Designing a minibinder against a bacterial VapC ribonuclease

The surface we are looking at is built almost entirely from helices, with a hydrophobic patch bordered by charged and polar side chains. It belongs to our target, a bacterial PIN domain ribonuclease of the VapC toxin family, and we cover it with a minibinder of 77 residues. Every verdict on binding comes from a predicted score for the interface, and the structures too are computed rather than measured.

Here is the target: MKPSILDTDILSEFLRGNPKVIANVDEYLKEYGFISLSIITYYEILNGLLYKDARKQLTRFENFVELNKVITLTLPMAKTAALIQANLRKDGTEIGHTDTLIAGIAVTSKLQLVTNNTDHFKRIKGLEIANWTK

And here is the starting binder: MPSFSKEDLEEALELLEELEEDEGERAIEILAENGLGSLAFIAAFQASDSDDDEEYRRAVYAAAVELVEEFLEELDQ

The binder's third helix lies across target residues F14, L15 and I22, and reaches K56, Q57, R60 and F64 on another target helix. Its fourth helix passes the target's P19 and K20, and its N-terminal loop meets the target's D26. Each mutant carries one swap, made on the best design so far and compared with it.

We begin with F41->A, in the binder's third helix, where the phenylalanine rests against the target's F14, L15, R60 and F64. The modelled interface deteriorates sharply. The prediction cannot place this mutant reliably, so we have no new contacts to inspect. Presumably a methyl group leaves empty most of the space that the ring fills.

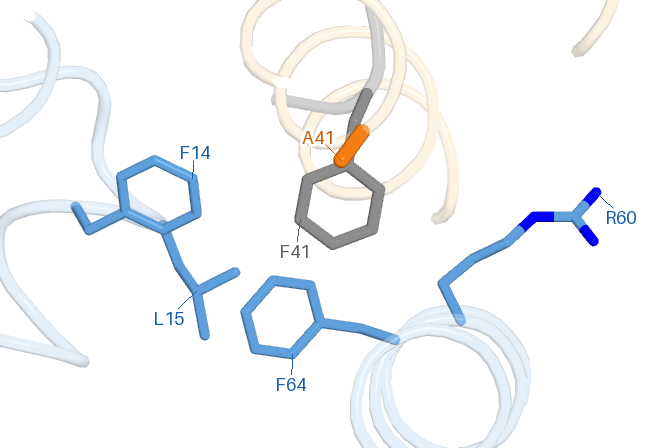
The F41->A swap, with the old side chain in gray, the new one in orange, and target residues F14, L15, R60 and F64 in blue. In every panel, a dashed line is a polar contact in that particular model; some don't hold up in repeat predictions, and the text doesn't count them.

Now take F71->R, in the fourth helix, where the ring touches the target's P19, I22 and A23. This mutant scores about level with the starting design, which we keep. Arginine still reaches P19 and A23, gives up I22 and forms a salt bridge with the target's D26, while binder S38 picks up target F14. The gains and the loss may simply cancel.

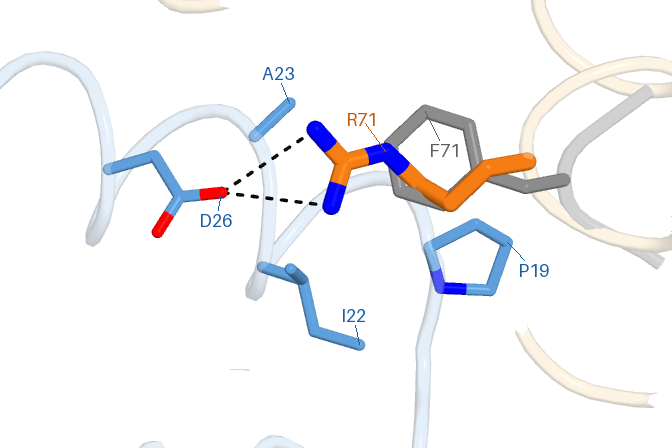
The F71->R swap beside target residues P19, I22, A23 and D26.

Back in the third helix, F45->L replaces a residue that leans on the target's L15 and Q57 and has a backbone hydrogen bond with Q57. The swap is predicted to weaken binding greatly. No dependable arrangement of the complex emerges. Leucine is hydrophobic too, so the likely lesson is that this site needs the size or flat shape of the ring.

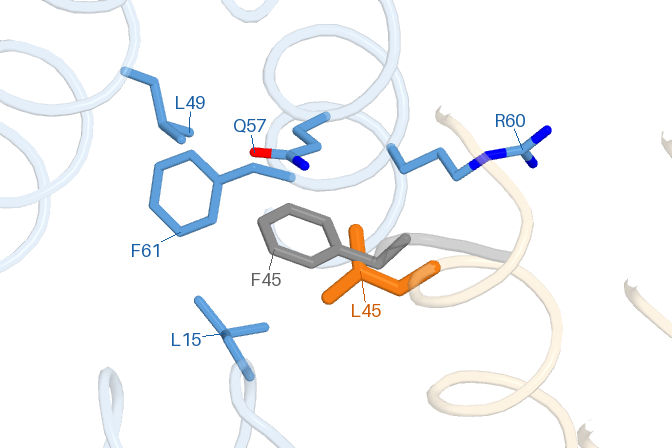
The F45->L swap among target residues L15, L49, Q57, R60 and F61.

With F71->L, we make the same chemical change at the fourth-helix ring that lies over the target's P19, I22 and A23. The modelled interface improves by a wide margin, and this becomes the best design so far, so L71 is carried forward. Leucine keeps P19 and I22 and lets go of A23. Binder S38 again gains target F14, but it does so with arginine too, so that contact alone is an unlikely explanation. Perhaps a compact hydrophobic side chain settles here more easily than either larger one.

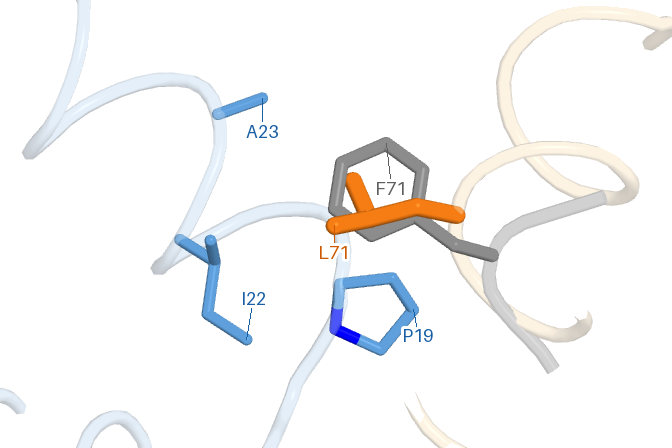
The F71->L swap with target residues P19, I22 and A23.

On this new background comes F41->A, removing the ring that contacts the target's F14, L15, R60 and F64. It scores far below the best design so far. This time we can see the contacts, and alanine only grazes F64. Binder A44 loses its backbone hydrogen bond with target R60, although binder D51 gains one with target K56. The ring seems both to fill the hydrophobic patch and to help hold R60 in place.

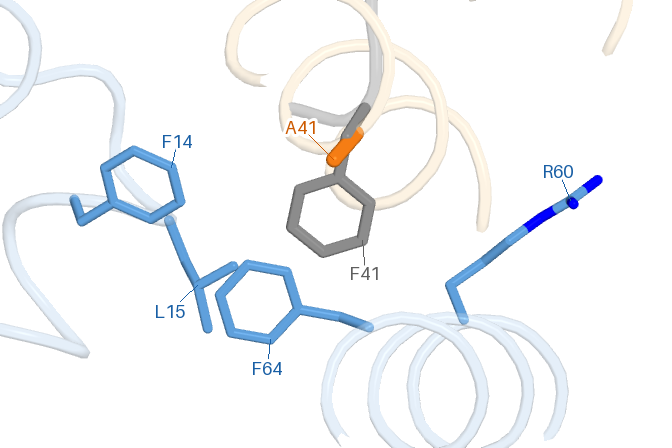
The F41->A swap and target residues F14, L15, R60 and F64.

The swap Y56->D changes a fourth-helix tyrosine that hydrogen bonds to the target's R60. Predicted binding weakens. Aspartate makes only a glancing contact with target K56, and binder S48 loses both its hydrogen bond to R60 and its contact with target Q57. You might expect a negative charge to suit these basic neighbours, but aspartate is probably too short to reach where the tyrosine hydroxyl does.

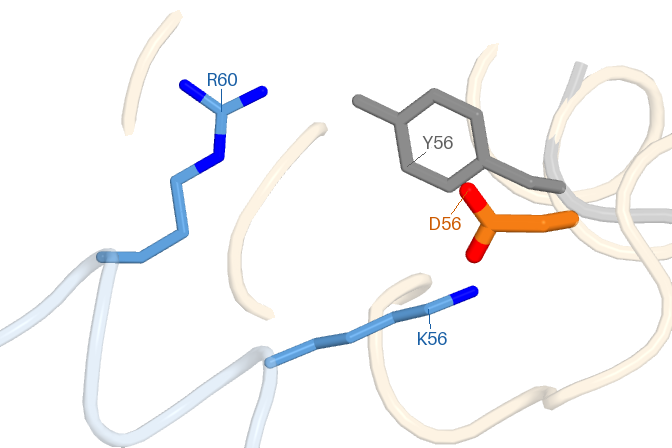
The Y56->D swap near target residues K56 and R60.

Next we have F45->L with L71 in place, exchanging the ring that sits against the target's L15 and Q57. The mutant scores far below the best design so far. Once more its position on the target is uncertain, which suggests that the gain in the fourth helix cannot make up for losing this ring.

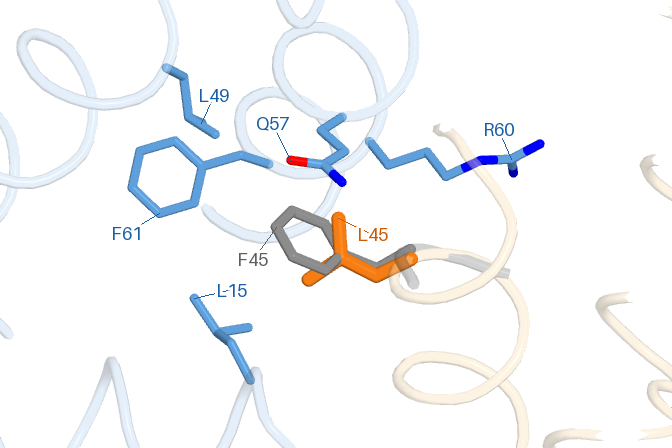
The F45->L swap, drawn with target residues L15, L49, Q57, R60 and F61.

One residue along, Q46->N alters a glutamine that hydrogen bonds to the target backbone at L15 and R16. We see a large deterioration in the modelled interface. Asparagine retains the bond to L15 but not the one to R16. It offers the same amide on an arm one carbon shorter, and since backbone atoms have little freedom to come and meet it, reach is probably what matters.

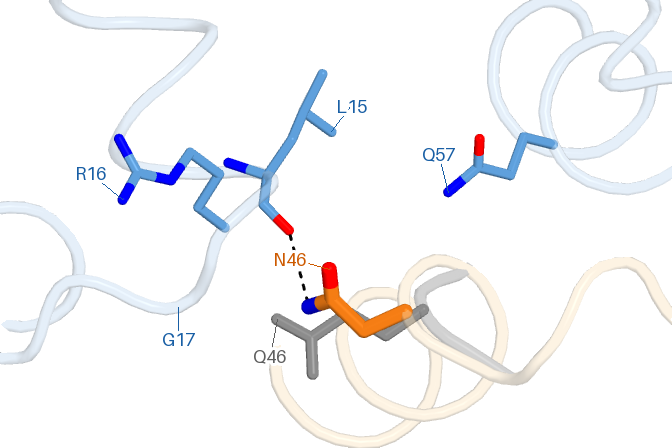
The Q46->N swap alongside target residues L15, R16, G17 and Q57.

Consider I42->A, also in the third helix, where isoleucine nestles against the target's F14 and I22. Binding is predicted to weaken a great deal. Alanine hardly reaches either residue, binder S38 loses target F14, and binder Q46 loses its hydrogen bond to the backbone of target L15. So the isoleucine appears to support its neighbours as well as bury hydrophobic surface.

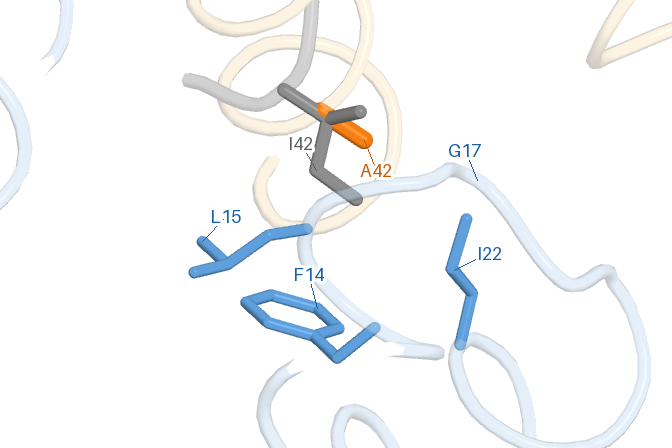
The I42->A swap with target residues F14, L15, G17 and I22.

In F41->L, leucine takes over from the ring that spans the target's F14, L15, R60 and F64. The modelled interface deteriorates severely. Of those partners, leucine holds on to F64 alone. Taken with the alanine result, this suggests that the position needs a side chain broad enough to bridge the two target helices.

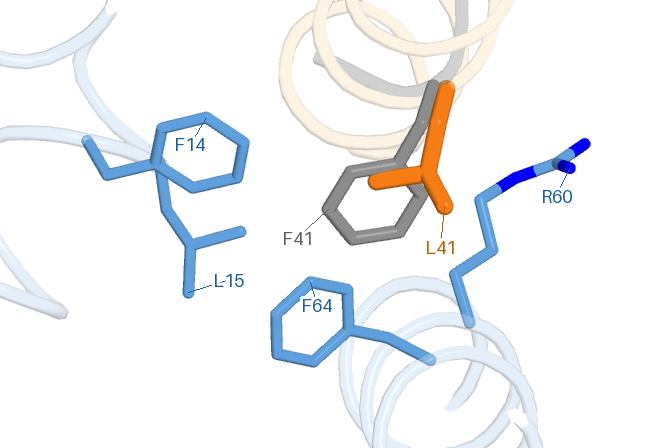
The F41->L swap among target residues F14, L15, R60 and F64.

Then there is F45->T, which puts a branched side chain with a hydroxyl where the ring meets the target's L15 and Q57. It scores far below the best design so far. The prediction gives no trustworthy placement, so we can only infer that threonine is too small, and perhaps too polar, to cover L15.

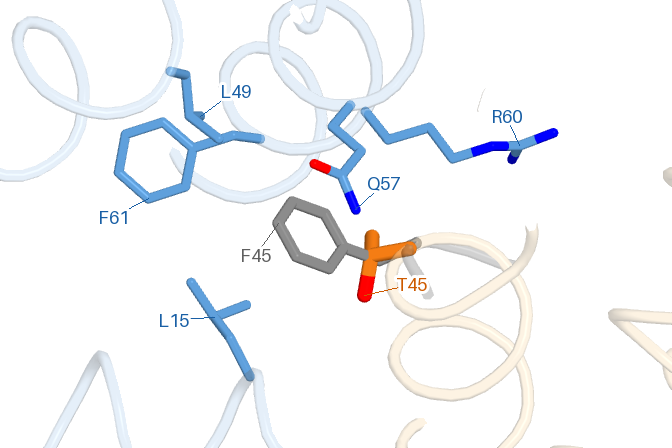
The F45->T swap, laid onto the earlier design's pose, with target residues L15, L49, Q57, R60 and F61.

We move to the fourth helix for L67->Y, where leucine lies against G17 in a target loop. This swap is predicted to weaken binding substantially. Tyrosine still touches G17, and other contacts even appear: binder F4 with target A23, binder Y56 against target R60, and a salt bridge from binder D51 to target K56. The contacts do not explain the result, though a bulky ring may be awkward so near the target backbone.

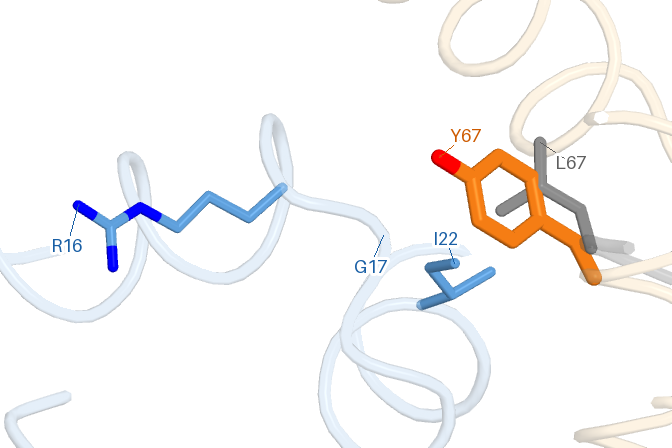
The L67->Y swap beside target residues R16, G17 and I22.

The swap F45->N brings an amide to the third-helix site that contacts the target's L15 and Q57. Predicted binding becomes far weaker, and the complex cannot be modelled with confidence. Leucine, threonine and asparagine differ widely in polarity yet share an outcome, which points to the missing aromatic ring as the common cause.

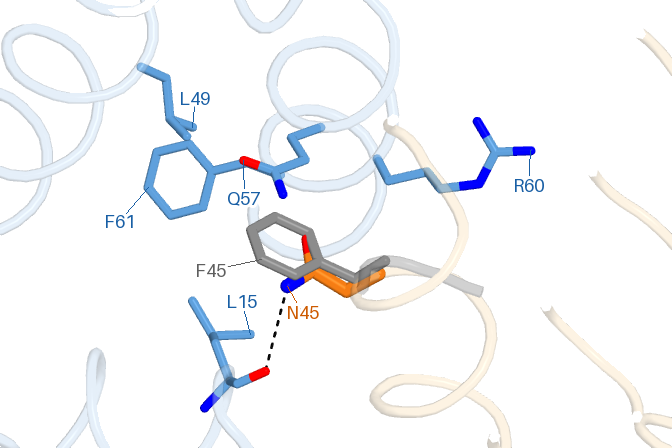
The F45->N swap and target residues L15, L49, Q57, R60 and F61.

In the loop after the third helix, S50->N changes a serine that has a backbone hydrogen bond with the target's K56. The modelled interface improves, and N50 joins L71 in the best design so far. Asparagine itself only brushes K56, while its binder neighbour D51 now makes a backbone hydrogen bond with that lysine. The benefit may come from the shape of the loop, since asparagine suits many turns, but the contacts alone do not settle it.

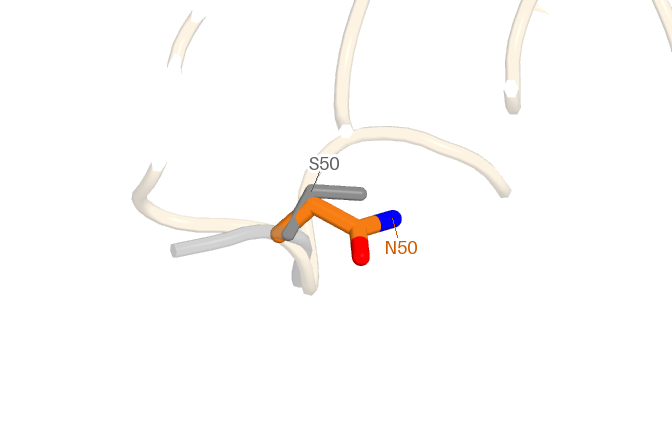
The S50->N swap, with no target residue near enough to be drawn.

Toward the end of the fourth helix, E74->I replaces a glutamate lying against the target's P19 and K20. Predicted binding is essentially unchanged, and we keep the glutamate. Isoleucine touches the same residues, and binder E70 gains a contact with P19. Apparently this edge of the interface accepts either side chain, with little reliance on the negative charge.

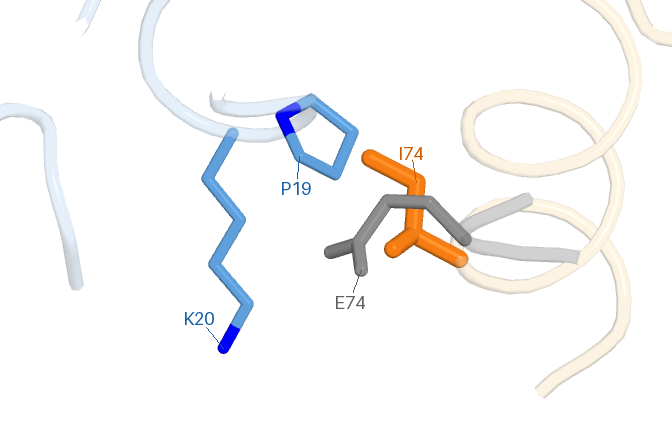
The E74->I swap next to target residues P19 and K20.

With I42->V, we take one carbon from the third-helix side chain that meets the target's F14 and I22. The mutant scores below the best design so far, so isoleucine stays. Valine keeps both partners, and contacts shift elsewhere. Binder S3 gains a contact with target E27 and a backbone hydrogen bond with target K30, binder S38 hydrogen bonds to target D26, and binder M1 loses its backbone bond with E27. Valine costs less than alanine does, which fits the idea that filling this space is what counts.

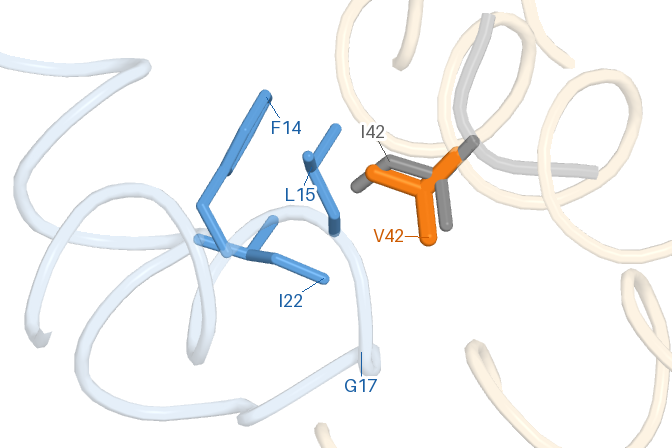
The I42->V swap among target residues F14, L15, G17 and I22.

The best design overall carries F71->L and S50->N. It scores far above the starting design, and its interface is predicted with confidence.

Here is its sequence: MPSFSKEDLEEALELLEELEEDEGERAIEILAENGLGSLAFIAAFQASDNDDDEEYRRAVYAAAVELVEELLEELDQ

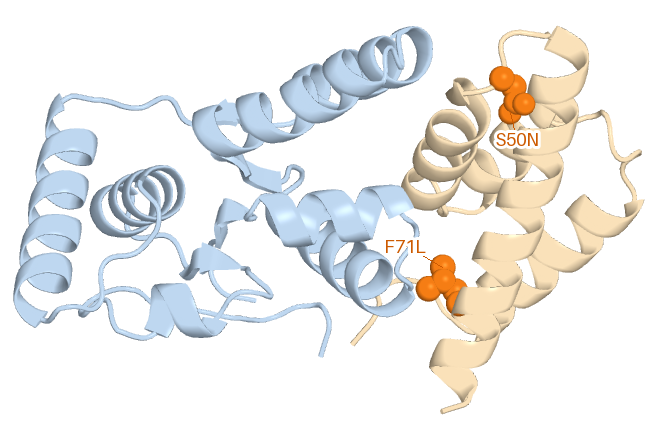
The whole final complex, with the target in pale blue, the binder in pale orange, and the changed side chains N50 and L71 as orange spheres.

So what does this target want from a binder? The predictions favor a third helix that carries the interface, with aromatic rings at F41 and F45 around the target's L15, a full-sized isoleucine at I42 against the target's F14 and I22, and a glutamine at Q46 long enough to reach the target backbone. In support, they favor binder Y56 for its hydrogen bond to target R60, leucines at binder positions 67 and 71 facing the target's G17 and P19, and asparagine in the binder loop at 50. Binder position 74 accepts either glutamate or isoleucine. What the predictions advise us to avoid is a smaller side chain at binder positions 41, 42, 45 or 46, a short aspartate at 56, or a bulky tyrosine at 67.